Mutating a nanobody against a Microbacterium PqqD family protein

Target, a PqqD family protein from Microbacterium: MTHSTPVWQRSPGIGWTRDGSTAYIALPARMTPFAVIRLSDVGVAIWELIDGLRDEDEIVSEIVRVWEADEADVRPTVASFIDALATKGVVQPSDG

Starting binder, a 112-residue nanobody: EVQLVESGGGLVQAGGSLRLSCVASGIIPFSDEMAWYRQPPGNERDWVATIEGEVEVYADSVKGRFTVSRDNAKNTLYLQMNSLEPEDTATYYCWDDKRKIWGQGTLVTVSS

In silico complex, binder last:
């Protein structure tokens, strides 16, 4: 599969637990030993597509298809979500 | 000049609830990343919670009891505080990460 943008994966060693329609991600001690991330139901949908096989365009396409959502709303939401988690070290580009 | 104004603080008994609000002066939208901090009497200002889009981050000490949220239509940031404990007594501050500005604070006192 050839990509013009990074393929995204969850960072190694990140633990998470689904809680109904939401989820919690525990941040490793190296980042902040007393913090926890909570994802909304939309956040969980995006999170589950960050699998080391999809770039941002493919994630957007799947959300649009499955949720029957407007791409104009979905694309910035996915971009902001990935950026927020990448900044926290929770997701990273997959270099193979 | 943009100012953040917190409200909703007060005196509450342990086990009680309060909802704090933070509104920006004028009609200036909040930045994408907003946070709540608190300063207990005689102590340093401690981070409480951050919201950035679909991602919320909480200090362990408030996980499950506090919920940060925002209403973009009202340009308002909220902190819902449940199961309050005396250790939650502090002045609570709103923080706009892009603009690097603090609110003036709202005092929460939790009595035992």
């Amino acid at each position: 599969m050839t990509h013009s943008t990074p393929v995204w994966q969850r960072s190694p060693g990140i633990g998470w637990t689904r809680d109904g329609s939401t989820a919690y991600i525990a941040l490793p001690a190296r980042m902040t030993p007393f913090a926890v991330i909570r994802l909304s139901d939309v956040g969980v949908a995006i999170w589950e597509l960050i699998d080391g096989l999809r770039d941002e365009d493919e994630i957007v396409s799947e959300i649009v298809r499955v949720w029957e959502a407007d791409e104009a709303d979905v694309r910035p939401t996915v971009a902001s979500f990935i950026d927020a988690l990448a900044t926290k070290g929770v997701v990273q580009p997959s270099d193979g | 000049e943009v100012q953040l104004v917190e409200s909703g603080g007060g005196l509450v008994q342990a086990g009680g609830s309060l909802r704090l609000s933070c509104v920006a002066s004028g009609i200036i939208p909040f930045s994408d990343e907003m946070a709540w901090y608190r300063q207990p009497p005689g102590n340093e200002r401690d981070w409480v919670a951050t919201i950035e889009g679909e991602v919320e981050v909480y200090a362990d000490s408030v996980k499950g009891r506090f919920t940060v949220s925002r209403d973009n239509a009202k340009n308002t940031l909220y902190l819902q505080m449940n199961s309050l404990e005396p250790e939650d007594t502090a002045t609570y501050y709103c923080w706009d990460d892009k603009r690097k500005i603090w609110g003036q604070g709202t005092l929460v006192t939790v009595s035992s």

The site on the target combines a loop residue, F34, a strand running from A35 to L39, and helices that carry V42, T77, F81, A84, L85 and K88. Numbering is sequential along each chain, with no antibody scheme applied. All complexes here are models, and all binding outcomes are predictions drawn from them.

At the start, the binder's CDR2 lies along the target strand, with E54, E56 and Y58 making backbone hydrogen bonds to target S40, R38 and V36. From the binder's framework, W47 rests on target A35, D60 on F34 and K63 on V36. Each round mutates the current lead, initially this starting binder, and is compared with it.

Round 1. Y58H reduces predicted binding. The binder's tyrosine lies against target R38. Histidine keeps the backbone bond to V36 but leans on that residue instead of R38, and binder V57 loses touch with target I37. The larger ring probably makes a better surface for the arginine.

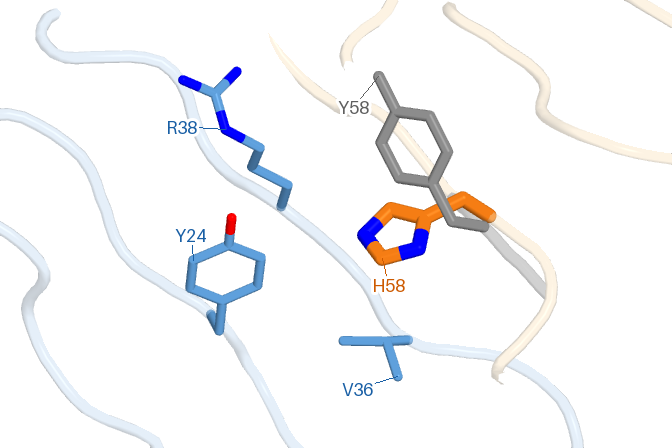
Y58H beside target Y24, V36 and R38, with the old side chain gray, the new one orange and target residues blue. In every panel, a dashed line is a polar contact in that particular model; a bond that most other predictions lack is treated as absent in the text.

Round 2. With E56L, the binder is expected to bind less readily. The glutamate forms a salt bridge with target R38, in addition to their backbone bond. Leucine has no charge to offer, and the model finds no reliable placement for this variant.

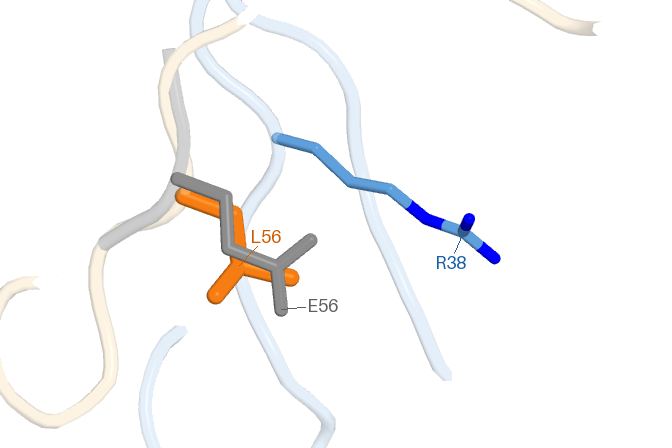
E56L and target R38.

Round 3. E56T means a loss in predicted complex formation. Threonine keeps the backbone pairing and adds a hydrogen bond to the backbone of target R38, but this apparently cannot make up for the missing salt bridge.

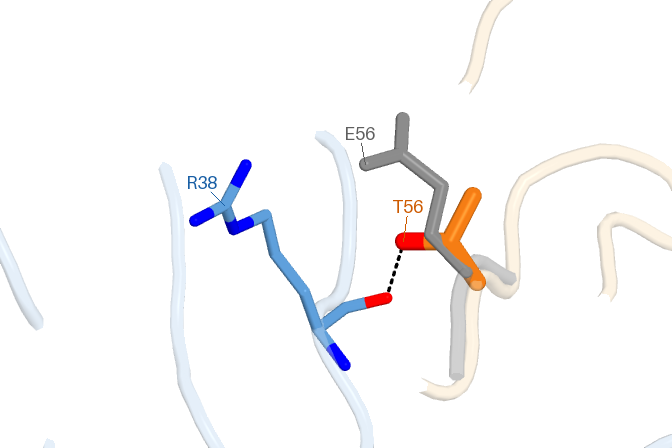
E56T next to target R38.

Round 4. E56G renders the modelled binder far less sticky, and its position on the target becomes uncertain. Glycine removes the side chain that pairs with target R38, and its flexibility may also loosen the binder's strand.

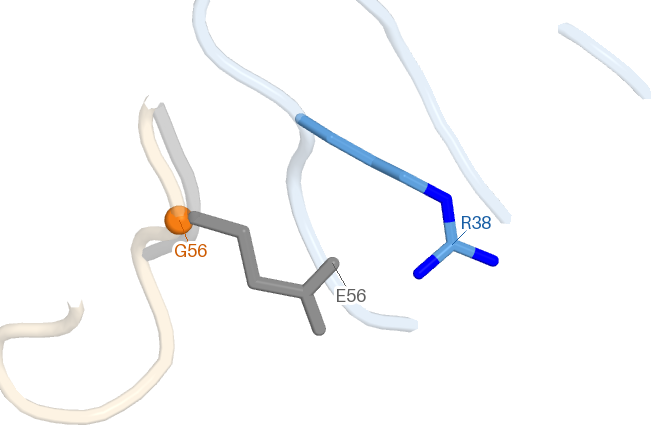
E56G with target R38.

Round 5. The E54D variant loses a great deal of predicted affinity. Binder E54 hydrogen-bonds to target S40 and rests against V42. Aspartate has the same charge with one methylene fewer, yet yields no dependable complex. The shorter side chain may bring its charge too close to a largely nonpolar surface.

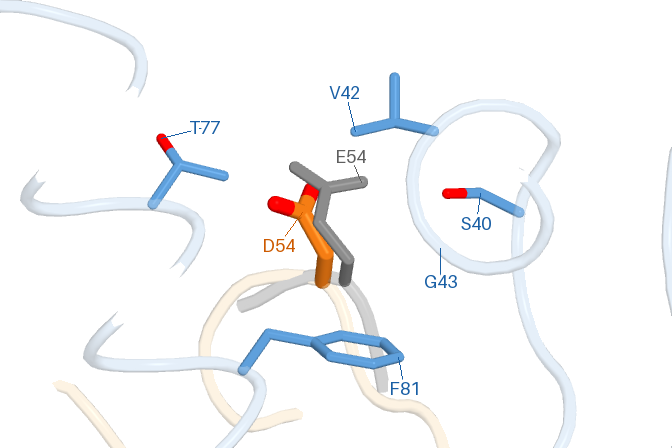
E54D among target S40, V42, G43, T77 and F81.

Round 6. E52L lowers predicted binding. Binder E52 touches target A84 and forms a salt bridge with K88, while sitting near the like charge of D83. Leucine removes that repulsion and keeps the A84 contact, but gives up the bridge, which seems to be worth more.

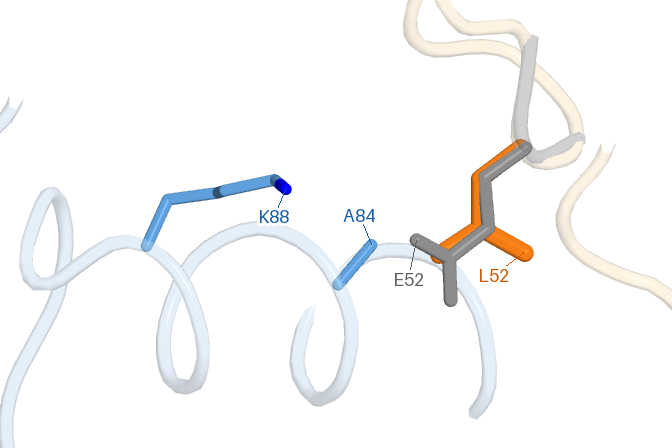
E52L with target A84 and K88.

Round 7. Carrying V57E, the binder is predicted to engage the target less readily. The valine nestles against target I37 and K88. Glutamate gains a salt bridge to K88 and touches A35, but leaves I37. The new charge pair apparently does not repay the lost hydrophobic contact.

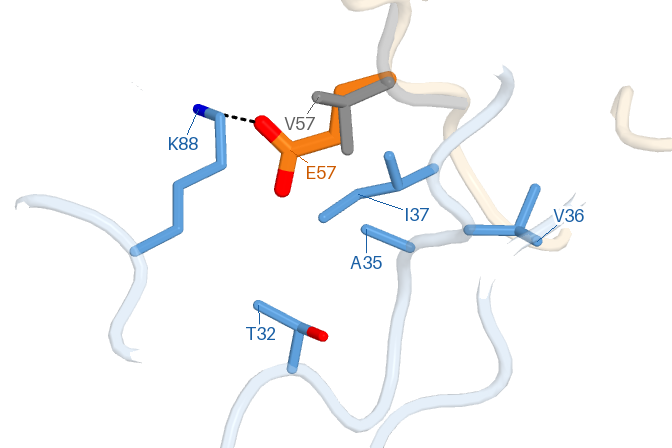
V57E among target T32, A35, V36, I37 and K88.

Round 8. V57D brings a large loss in computed binding, and no trustworthy arrangement of the complex emerges. Like glutamate, aspartate replaces the nonpolar partner of target I37 with a charge. It also has less reach toward K88 and generally suits strands poorly, which could explain the steeper fall.

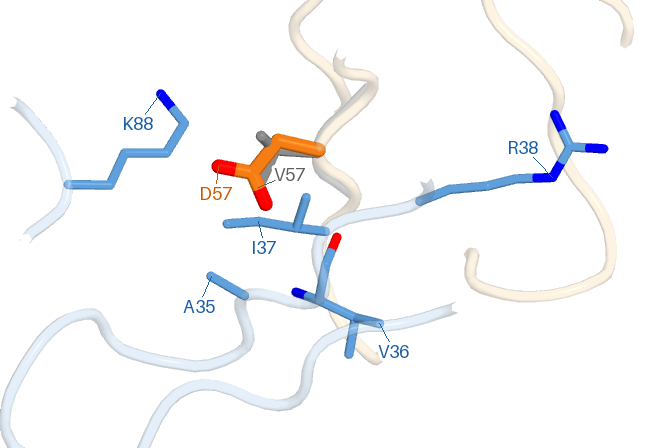
V57D near target A35, V36, I37, R38 and K88.

Round 9. Y58R makes the modelled binder less sticky. The variant does not settle convincingly on the target, so its contacts cannot be read. Replacing the ring that lies on target R38 with another positive charge is a plausible cause.

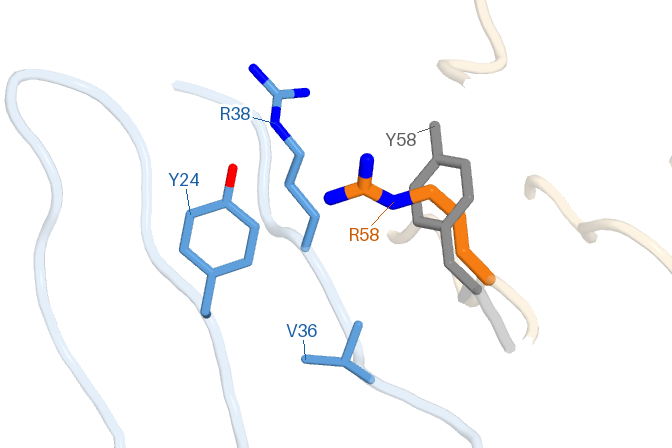
Y58R beside target Y24, V36 and R38.

Round 10. The E56R variant loses much of its predicted affinity and has no well-defined pose. Reversing the charge would turn the attraction to target R38 into repulsion. The starting binder is still the current lead.

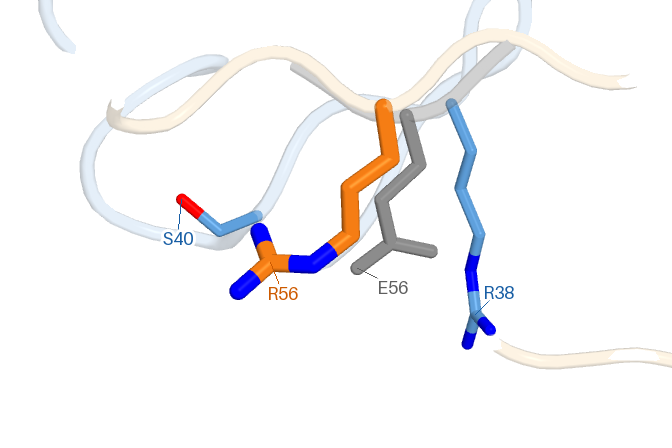
E56R with target R38 and S40.

Round 11. V55I boosts predicted binding. Both valine and isoleucine sit against target F81 and L85, and the extra carbon probably fills this hydrophobic patch more snugly while keeping a branched shape suited to a strand. Nearby, binder E54 now touches F81, and binder E52 is no longer close to target D83. The V55I variant becomes the current lead.

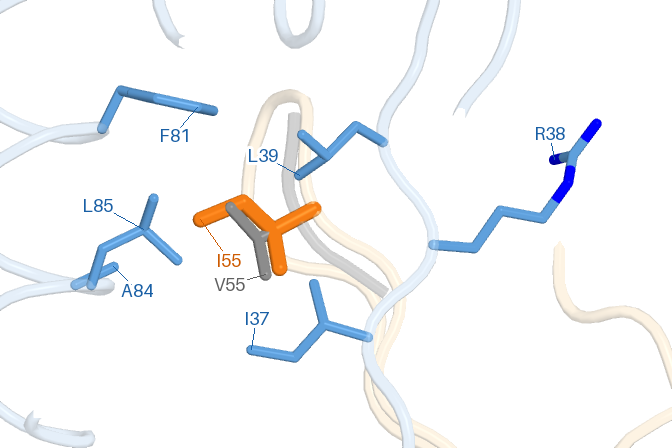
V55I among target I37, R38, L39, F81, A84 and L85.

Round 12. With E52M added, the binder is expected to bind less readily. Methionine, like leucine before it, keeps the contact with target A84 and loses the salt bridge to K88. Two nonpolar replacements with the same result suggest that the charge matters here.

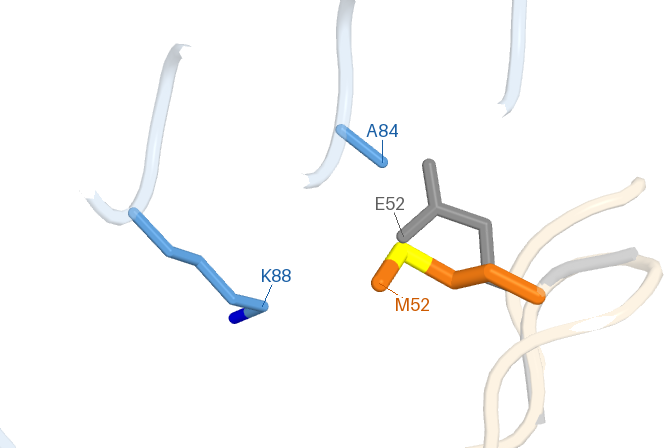
E52M with target A84 and K88.

Round 13. E54L gives a gain in predicted complex formation. In the current lead, the glutamate hydrogen-bonds to target S40 and touches S40, V42 and F81. Leucine gives up those bonds but lies against V42, G43, T77 and F81. Covering this mostly nonpolar surface without burying a charge seems the better trade. The current lead is now E54L/V55I.

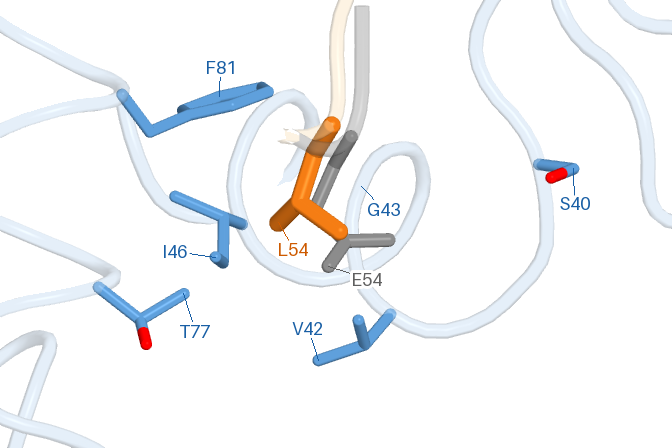
E54L among target S40, V42, G43, I46, T77 and F81.

Round 14. E56V renders the modelled binder much less sticky. Valine holds the backbone bond to target R38 but loses both the salt bridge and the side-chain packing with it. Binder L54 gains a backbone bond to target S40 and binder V57 touches K88, evidently without compensating.

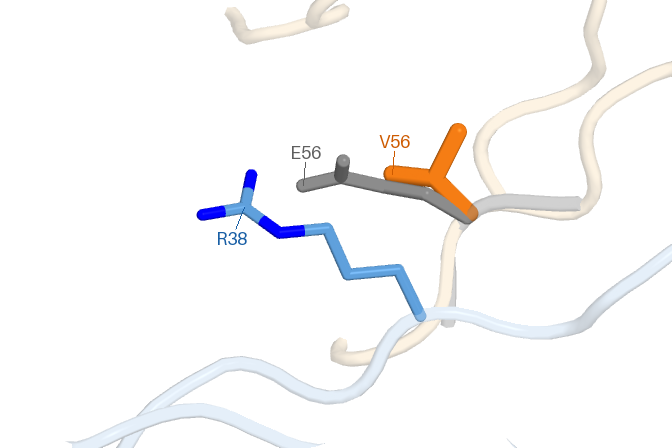
E56V next to target R38.

Round 15. The Y58R variant, now built on E54L/V55I, loses predicted affinity by a wide margin. This time the contacts can be read. Arginine keeps the backbone bond to target V36, but puts its positive charge close to R38, where the tyrosine ring had packed. That supports the repulsion suspected in round 9, and a backbone bond gained between binder L54 and target S40 does not offset it.

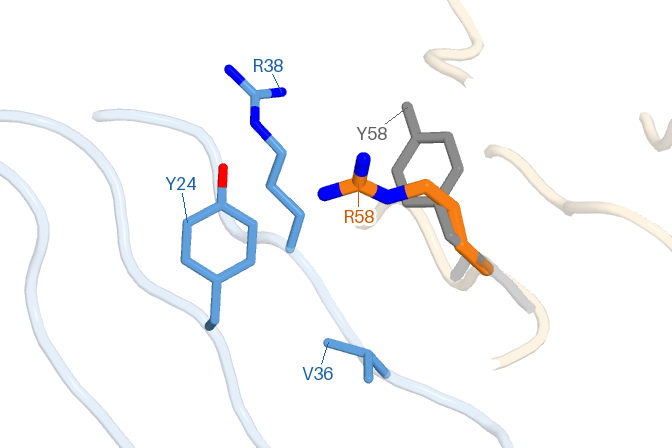
Y58R on the E54L/V55I binder, with target Y24, V36 and R38.

Round 16. S31F, in CDR1, raises predicted binding. The serine makes no consistent contact with the target, whereas phenylalanine reaches P76, T77 and S80 on a target helix. The ring likely helps by extending the interface next to binder L54, which also touches T77. The current lead becomes S31F/E54L/V55I.

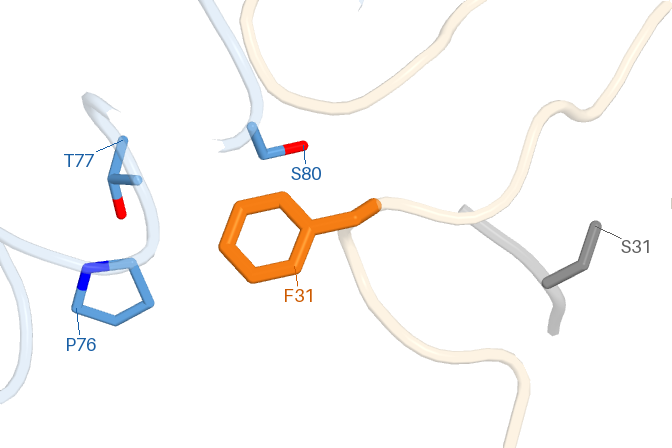
S31F with target P76, T77 and S80, the old binder laid onto the new pose.

Round 17. With L54S, the binder is predicted to bind far less readily, and the model cannot place it with any certainty. Leucine covers target V42, T77 and F81, which a small polar serine could hardly do. Together with the aspartate result, this suggests that the position needs enough hydrocarbon to reach that surface.

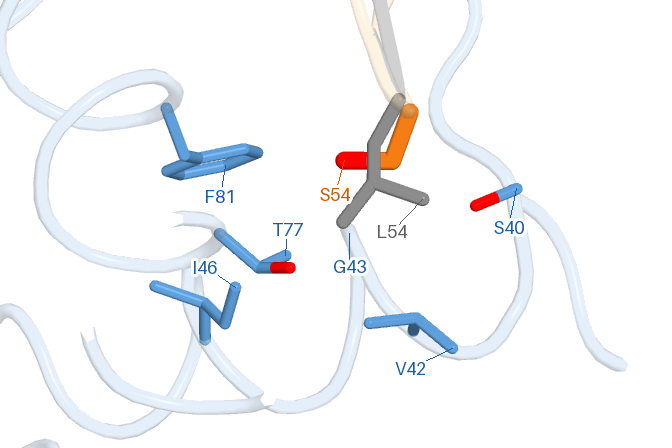
L54S among target S40, V42, G43, I46, T77 and F81.

Round 18. E56D causes a large loss in predicted complex formation. Aspartate retains the backbone bond, packing and salt bridge with target R38, and binder I55 even gains a contact with target A84. The contacts do not explain the drop. The shorter side chain may strain the pairing, but in any case negative charge alone is not enough.

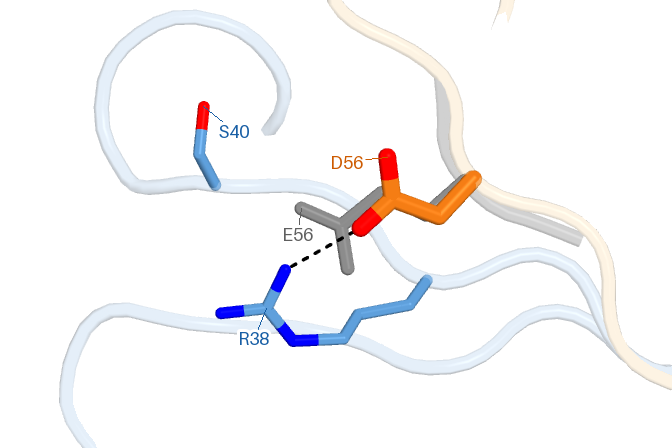
E56D with target R38 and S40.

The best design overall is S31F/E54L/V55I. Its predicted binding is far better than that of the starting nanobody, and its interface is modelled with confidence.

Final binder: EVQLVESGGGLVQAGGSLRLSCVASGIIPFFDEMAWYRQPPGNERDWVATIEGLIEVYADSVKGRFTVSRDNAKNTLYLQMNSLEPEDTATYYCWDDKRKIWGQGTLVTVSS

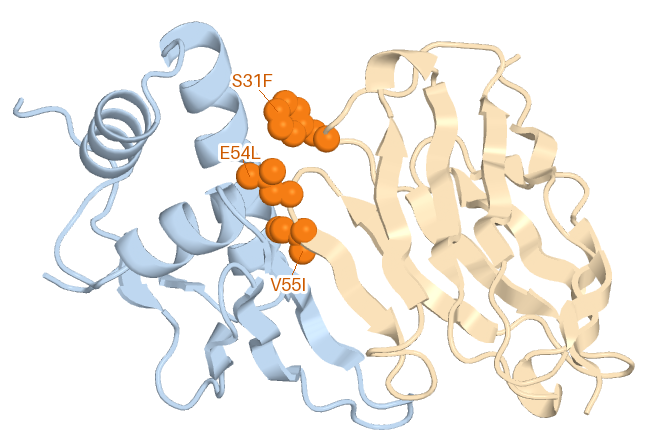
The whole final complex, with the target pale blue, the binder pale orange and the side chains that differ from the start as orange spheres.

Against this target, the predictions favor a binder that pairs backbone to backbone with V36 and R38 and keeps particular side chains along that strand. Binder position 56 prefers glutamate, facing target R38, over every alternative tried, including aspartate. Position 58 does best with tyrosine lying on the same arginine, position 57 with valine against target I37, and position 52 with glutamate bridging to target K88. Framework residues W47, D60 and K63 also contribute contacts, though their importance is untested.

The predicted gains come from nonpolar contact with the target's helices: isoleucine at binder position 55 against L39, F81 and L85, leucine at 54 against V42, T77 and F81, and phenylalanine at 31 against P76, T77 and S80. The models argue against positive charge beside target R38, acidic residues at binder position 57, short polar side chains at 54, and trading either salt bridge for a hydrophobic residue.